A nanobody against a Deinococcus TlpA family protein disulfide reductase

A tyrosine on a loop between two short strands is the landmark of this site on the target, a TlpA family protein disulfide reductase from Deinococcus. Around it lie lysines, a proline-containing loop and a polar helix face.

Target sequence: MTHFFKITVLMALSLLGSAQAQCCAPSPEVRATSAAPNTAGALNTRVQLTYGKTLTLNAYRGQPLVLAVFSTTCPSCITELKVLAQAQRAGVKVLLVSSQDTLPELTRFMQKQRLPFPVGRVPPEFVAGLNILMYPTVLVLDASGRVQERVQGALSAARLRTMLQAAR

Starting nanobody: QVQLVESGGGLVQPGGSLRLSCAASGSIFVFDLMGWYRQAPGEQRESVASMDSNGDTNYADSVKGRFTISRDNAKNTVALQMNSLKPEDTAVYYCHAADLRDLTLNQYWGQGTQVTVSS

Numbering is sequential along each chain and follows no antibody scheme. Every structure and every effect on binding here is computed rather than measured.

At the start, the binder's Asp32 and Leu33 (CDR1), Asp52 (CDR2) and Leu105 (CDR3) surround that tyrosine, the target's Tyr51. Asp32 also forms a salt bridge with the target's Lys53, while CDR3 reaches its Lys93. Mutations always refer to the binder, and each trial is compared with the baseline, the best design so far.

In trial 1, p.Thr104Ala/p.Leu105Phe brings a large loss of predicted affinity. In CDR3, Thr104 hydrogen-bonds to the target's Lys93 and Leu105 leans on its Tyr51. Alanine lacks the hydroxyl and phenylalanine needs more room, but the variant has no reliable placement, so neither explanation can be checked.

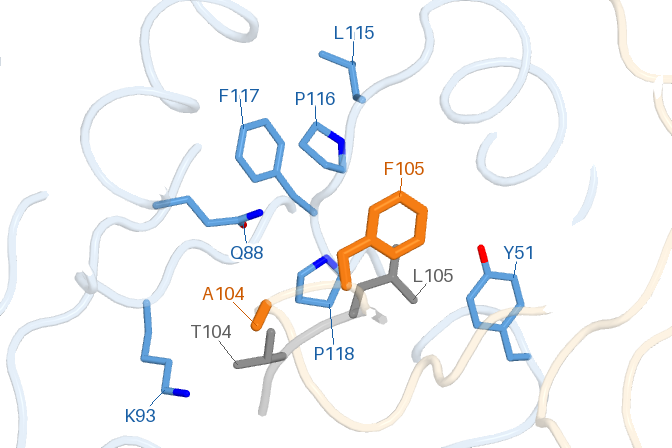
Mutations p.Thr104Ala/p.Leu105Phe overlaid on the earlier pose near the target's Tyr51 and Lys93, with old side chains gray, new ones orange and target residues blue. Dashes in these pictures mark polar contacts in a single prediction; the text counts only contacts that most of the models share.

With p.Val30Ile/p.Asn58Leu in place in trial 2, the binder is predicted to fall far below the baseline. Val30 in CDR1 has no lasting contact, and Asn58 in CDR2 only grazes the target's helix at Pro104, Thr107 and Arg108. The variant's position is uncertain, and such sparse contacts do not explain why.

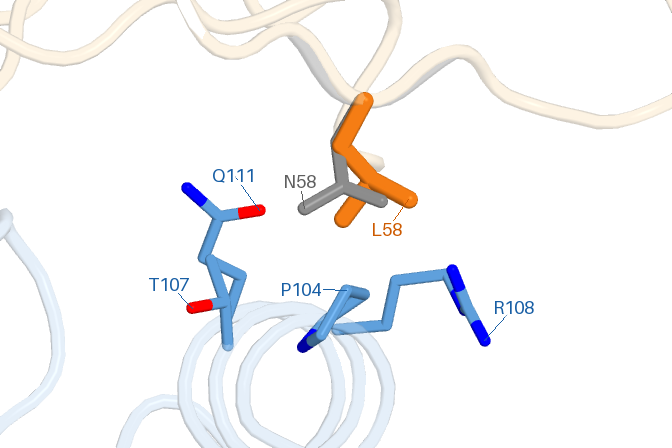
Mutation p.Asn58Leu overlaid on the earlier pose beside the target's Pro104, Thr107 and Arg108.

If p.Arg101Tyr/p.Asn106His is made, as in trial 3, binding is likely to be much poorer. Neither CDR3 residue consistently touches the target beforehand, yet the variant cannot be placed with confidence. An effect on the loop's shape is possible, though the contacts offer no evidence.

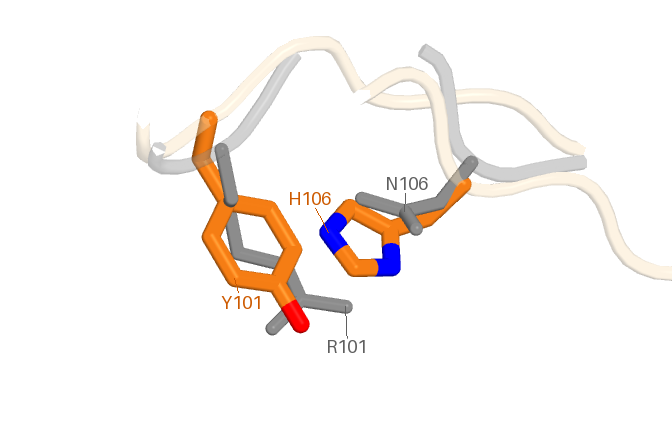
Mutations p.Arg101Tyr/p.Asn106His overlaid on the earlier pose, with no target residue near enough to draw.

In trial 4, p.Asp102Lys/p.Thr104Pro/p.Leu105Ala appears to leave the modelled binder far worse at binding. Asp102 and Thr104 both hydrogen-bond to the target's Lys93. The mutations bring a positive charge toward that lysine, constrain the backbone and trim the side chain touching the target's Tyr51. Any could contribute, and no dependable pose emerges.

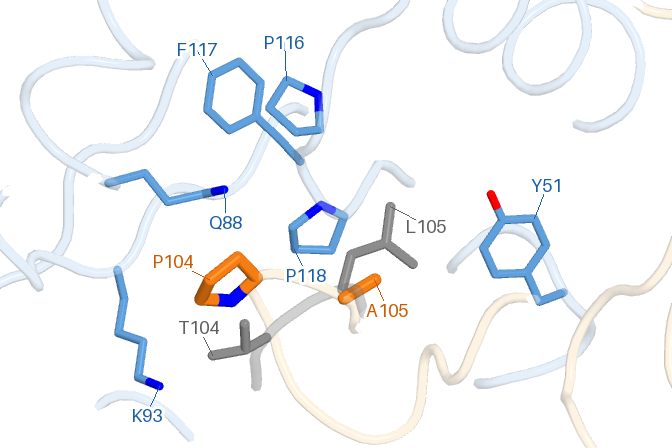
Mutations p.Thr104Pro/p.Leu105Ala overlaid on the earlier pose near the target's Tyr51 and Lys93.

Trial 5 tests p.Leu33Glu/p.Leu105Val, and the computed verdict is strongly detrimental. Both leucines rest against the target's Tyr51. Adding a charge beside the ring while shortening its other neighbor may loosen the fit, although the variant's contacts cannot be resolved.

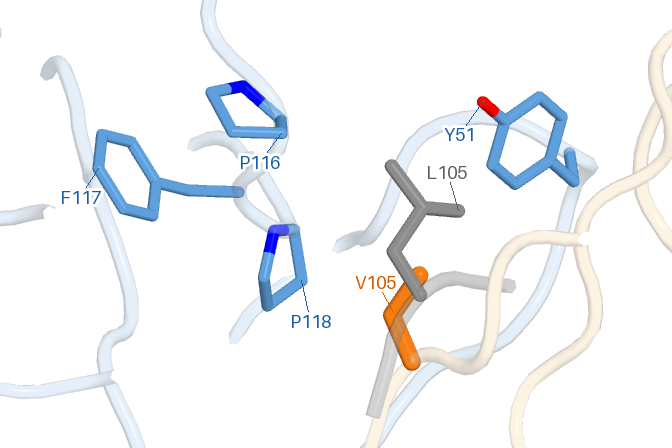
Mutation p.Leu105Val near the target's Tyr51, Pro116, Phe117 and Pro118.

For trial 6, our model suggests that p.Asn58Leu/p.Asp99Ile enhances recognition of the target. Where asparagine only brushed the helix, Leu58 settles against the target's Pro104, Thr107 and Arg108, whose carbon atoms offer a greasy surface. Position 99 in CDR3 stays out of contact, and the binder's Leu100 lets go of the target's Lys53. Since Leu58 also appears in trial 2, it cannot take the credit alone. Both mutations enter the baseline.

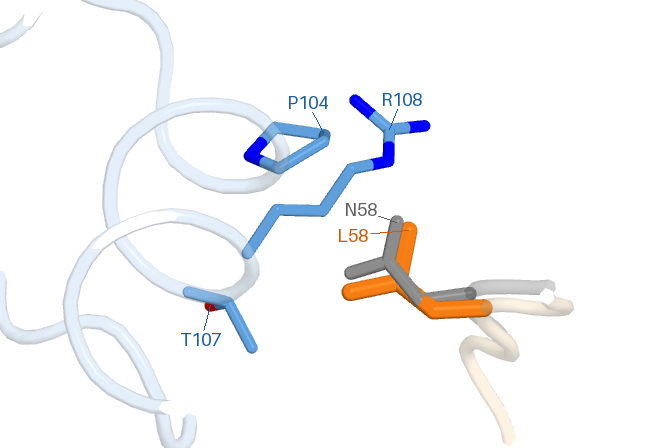
Mutation p.Asn58Leu beside the target's Pro104, Thr107 and Arg108.

In trial 7, p.Asp102Gln/p.Leu103Val gives a steep drop in predicted affinity. Asp102 now holds the target's Lys93 by both a backbone hydrogen bond and a salt bridge, while Leu103 lies against its Ala59, Tyr60 and Lys93. Losing the charge and the leucine's reach plausibly unsettles this end of CDR3, and the pose becomes unreliable.

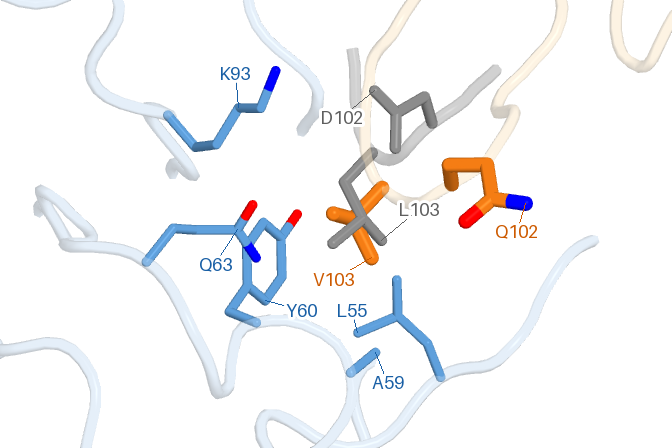
Mutations p.Asp102Gln/p.Leu103Val near the target's Ala59, Tyr60 and Lys93.

With p.Leu33Asn/p.Leu100Ile/p.Thr104Ile in trial 8, the binder is predicted to outperform the baseline by a wide margin. Leu33 had drifted to a glancing contact with the target's Gln111, whereas Asn33 sits on its Tyr51. Ile100 trades Tyr51 for the target's Leu49, keeps Pro118 and gains a backbone hydrogen bond to Lys53. Ile104 replaces a hydrogen bond to the target's Lys93 with nonpolar contact.

Elsewhere, the binder's Ala98 meets the target's Tyr51 as Asp32 leaves it, and Leu103 exchanges the target's Ala59 for Leu95. A better seating of CDR3 along the strands is a reasonable inference, but no mutation is isolated. All three are carried forward.

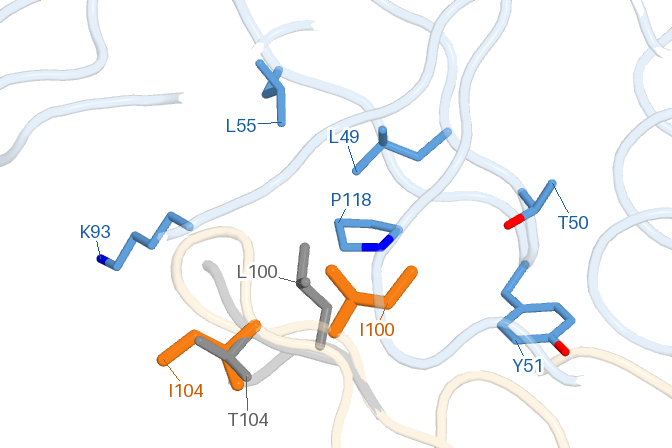
Mutations p.Leu100Ile/p.Thr104Ile near the target's Leu49, Tyr51, Lys93 and Pro118.

If p.Asp32Glu/p.Leu105Ile is made, as in trial 9, binding is expected to be far poorer. Asp32 pairs with the target's Lys53, and Leu105 by now nestles among its Met110, Pro116, Phe117 and Pro118. The mutations preserve charge and greasiness, yet no trustworthy pose remains, suggesting that length or branching matters at one or both positions.

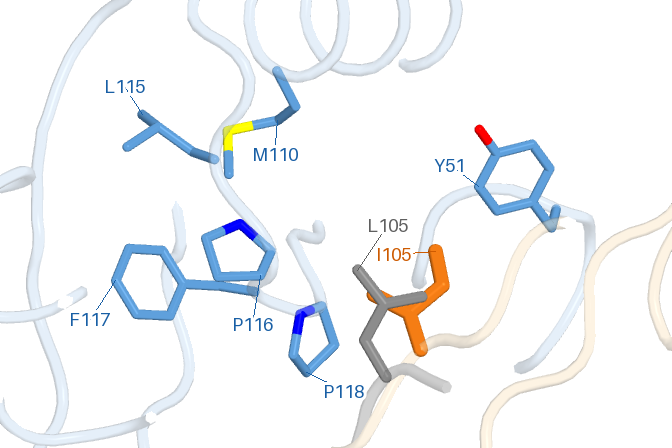
Mutation p.Leu105Ile near the target's Met110, Pro116, Phe117 and Pro118.

In trial 10, p.Val30Ile/p.Asn106His appears to leave the modelled binder better at binding. Neither position has a lasting contact before or after. The binder's Leu103 regains the target's Ala59, while Leu58 loses Pro104, Ile100 loses Pro118 and Asp102 loses its salt bridge to Lys93. These shifts do not explain the gain. Each mutation has appeared in a losing pair, so context seems to matter. Both join the baseline.

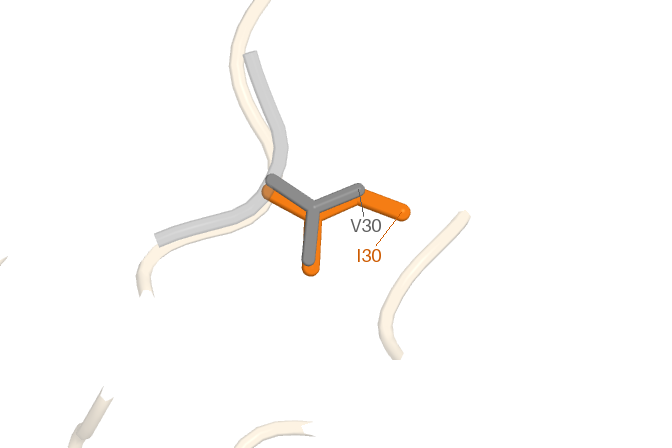
Mutation p.Val30Ile, with no target residue close enough to show.

Trial 11 tests p.Asn33Asp/p.Asp102Thr, and the computed verdict is heavily detrimental. Asp33 still touches the target's Tyr51, and Thr102 keeps the backbone hydrogen bond to its Lys93. However, the binder's Leu105 slips off the target's Met110, and its Gln107 loses a hydrogen bond to the target's Leu115 backbone. Moving a negative charge from beside a lysine to beside an aromatic ring may be the cost.

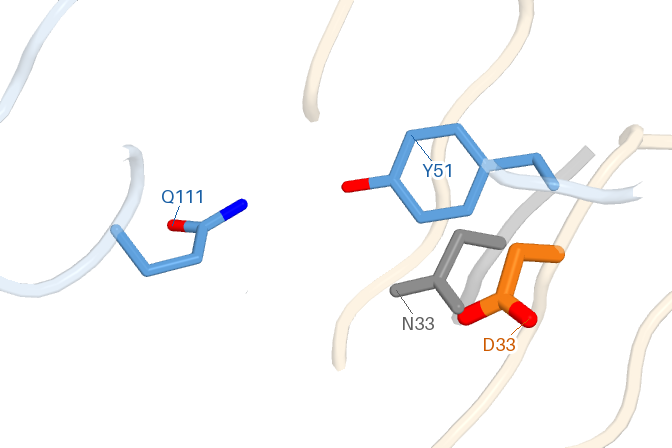
Mutation p.Asn33Asp near the target's Tyr51 and Gln111.

For trial 12, our model suggests that p.Asp52Gln/p.Leu105Thr greatly hinders recognition. Gln52 stays on the target's Tyr51. Thr105 hydrogen-bonds to the backbone of the target's Pro116 and Phe117, but retains only Phe117 from leucine's nonpolar contacts. The new bonds probably cannot repay that loss, even though the binder's Lys64 also escapes the like charge of the target's Arg108.

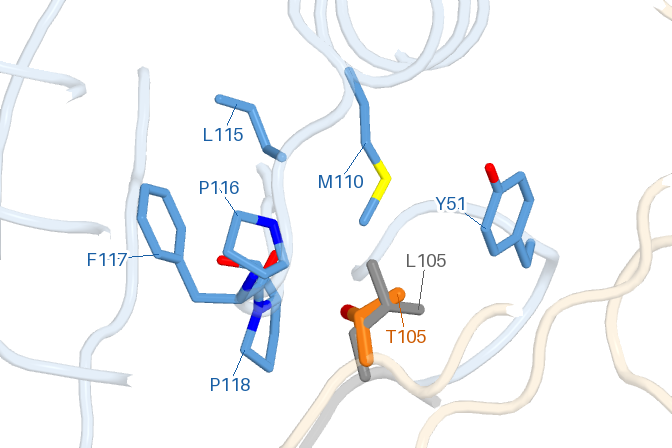
Mutation p.Leu105Thr near the target's Met110, Pro116, Phe117 and Pro118.

In trial 13, p.Asp32Ser/p.Asp102Val brings a large fall in predicted affinity. Ser32 gives up the salt bridge to the target's Lys53, and Val102 only skims its Tyr60, Gln63 and Lys93, without the backbone hydrogen bond. The binder's Ser47 and Ser50 also release the target's Gln111. New contacts from the binder's Tyr37 and Ile100 apparently cannot offset losing the grip on both lysines.

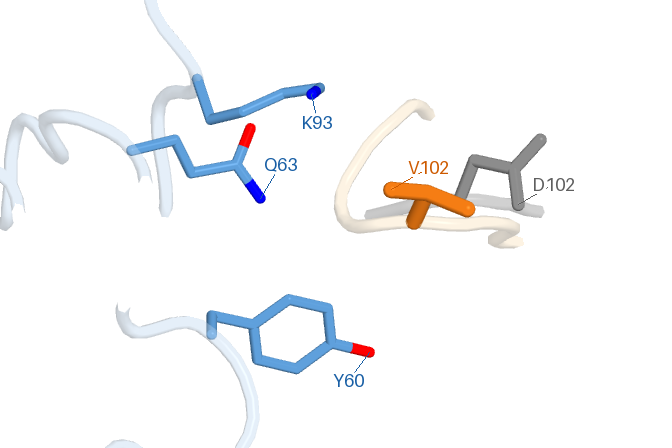
Mutation p.Asp102Val near the target's Tyr60, Gln63 and Lys93.

With p.Ile100Thr/p.Leu103Pro/p.Gln107Leu in trial 14, the binder is predicted to underperform the baseline badly. These CDR3 residues engage, respectively, the target's Leu49 and Lys53, its Ala59 and Tyr60, and its Leu115 backbone. Threonine is less greasy, proline restricts the loop, and leucine's side chain cannot hydrogen-bond. With the placement uncertain, their effects cannot be separated.

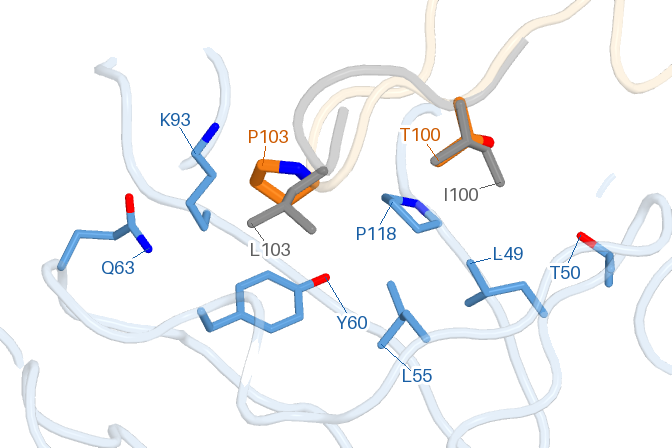
Mutations p.Ile100Thr/p.Leu103Pro overlaid on the earlier pose near the target's Leu49, Tyr60 and Pro118.

If p.Ile30Thr/p.Ile99Asp/p.His106Asn is made, as in trial 15, binding is likely to be much weaker. None of these positions has a steady contact in the baseline, yet the binder adopts a different pose, with Thr30 grazing the target's Arg146 and Asn106 against its Ala42. Asp99 remains out of contact. Residues off the interface may help hold the loops in shape.

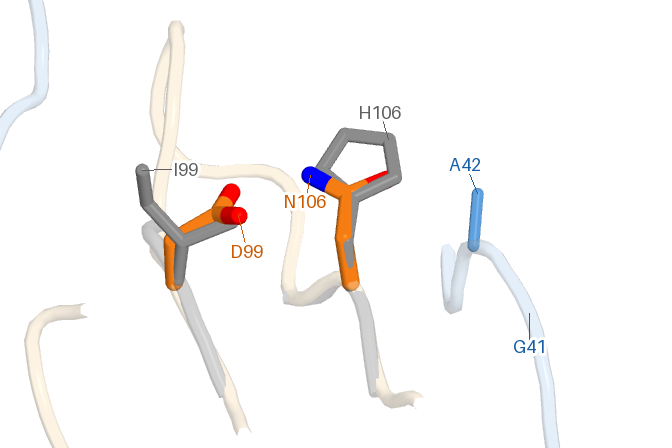
Mutations p.Ile99Asp/p.His106Asn near the target's Gly41 and Ala42, with the old binder overlaid on the new pose.

In trial 16, p.Leu103Phe/p.Gln107Met appears to leave the modelled binder far worse at binding. The pose changes here too. Phe103 keeps the target's Tyr60 but otherwise lies among other residues, including Leu57, Arg61 and Gly145. Met107 abandons the target's Leu115 backbone for its Gly41 and Gly129. Plentiful new contacts need not mean a better fit.

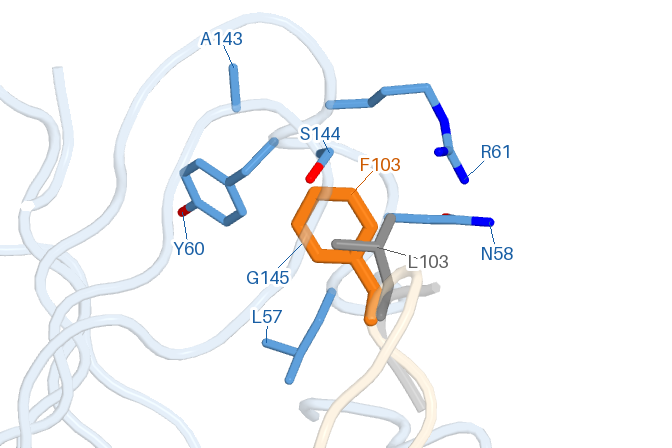
Mutation p.Leu103Phe near the target's Leu57, Tyr60, Arg61 and Gly145, with the old binder overlaid on the new pose.

Trial 17 tests p.Leu58Trp/p.Leu105Met, and the computed verdict is sharply detrimental. Trp58 keeps the target's Arg108 but loses Thr107. Met105 keeps the target's Met110, Pro116 and Phe117 but loses Pro118, which the binder's Ile100 takes up while leaving Leu49. Both replacements are hydrophobic, so shape is the likelier problem.

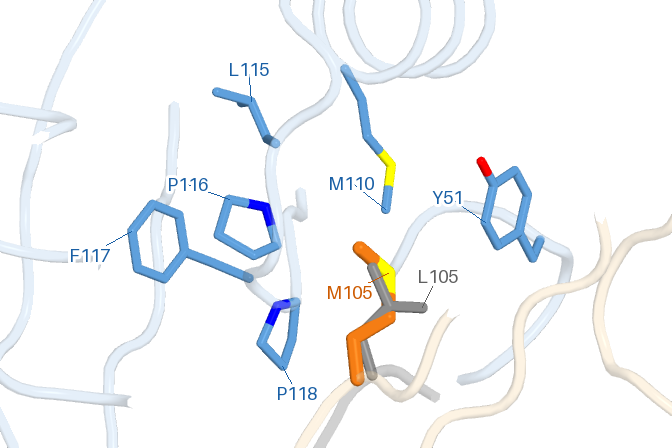
Mutation p.Leu105Met near the target's Met110, Pro116, Phe117 and Pro118.

For trial 18, our model suggests that p.Ser50Asp/p.Asn54Ser hinders recognition. In CDR2, Asp50 fails to keep serine's hydrogen bond to the target's Gln111, and Ser54 loses a faint touch on its Gly52. The binder's Ser47 also stops resting against Gln111, so weaker support of that glutamine is a plausible cause.

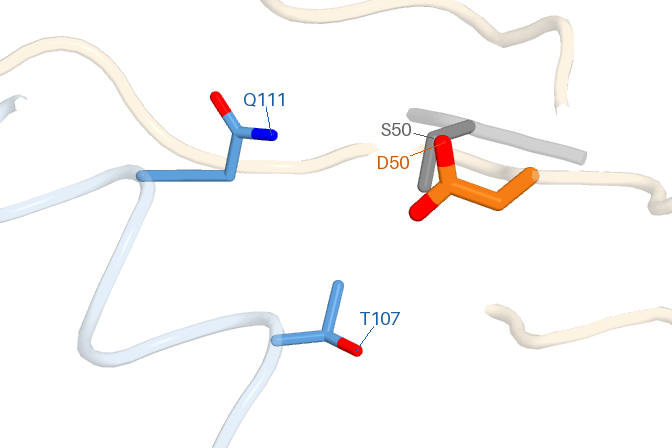
Mutation p.Ser50Asp near the target's Thr107 and Gln111.

The best design overall comes from trial 10 and carries p.Val30Ile/p.Leu33Asn/p.Asn58Leu/p.Asp99Ile/p.Leu100Ile/p.Thr104Ile/p.Asn106His. It is predicted to bind far better than the start, with a confidently modelled interface.

Final sequence: QVQLVESGGGLVQPGGSLRLSCAASGSIFIFDNMGWYRQAPGEQRESVASMDSNGDTLYADSVKGRFTISRDNAKNTVALQMNSLKPEDTAVYYCHAAIIRDLILHQYWGQGTQVTVSS

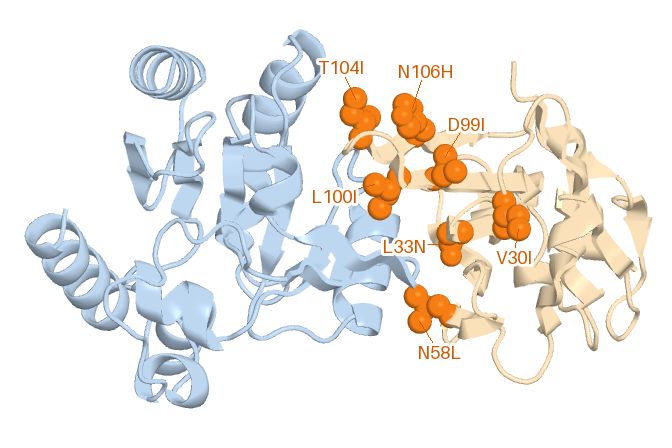
The whole final complex, with the target pale blue, the binder pale orange and side chains that differ from the start as orange spheres.

The predictions favor a binder that surrounds the target's Tyr51, here with Asn33, Asp52 and Ala98, and fits aliphatic side chains to the nearby patches. Leu105 covers the target's Met110 and Pro116 to Pro118, Leu103 its Ala59 and Tyr60, Ile100 its Leu49, and Leu58 its Thr107 and Arg108. On the polar side, they favor Asp32 and Asp102 facing the target's Lys53 and Lys93, small hydroxyl side chains at 47 and 50 for its Gln111, and Gln107 for its Leu115 backbone. Ile30, Ile99, Ile104 and His106 are worth keeping despite lacking steady contacts in the final model.

The predictions disfavor acids at binder positions 33 and 50, bulky aromatics at 58, 103 and 105, and every tested replacement of Asp32, Asp102, Leu103 or Leu105, even conservative ones. Because mutations always come in groups, these preferences are inferences about each position.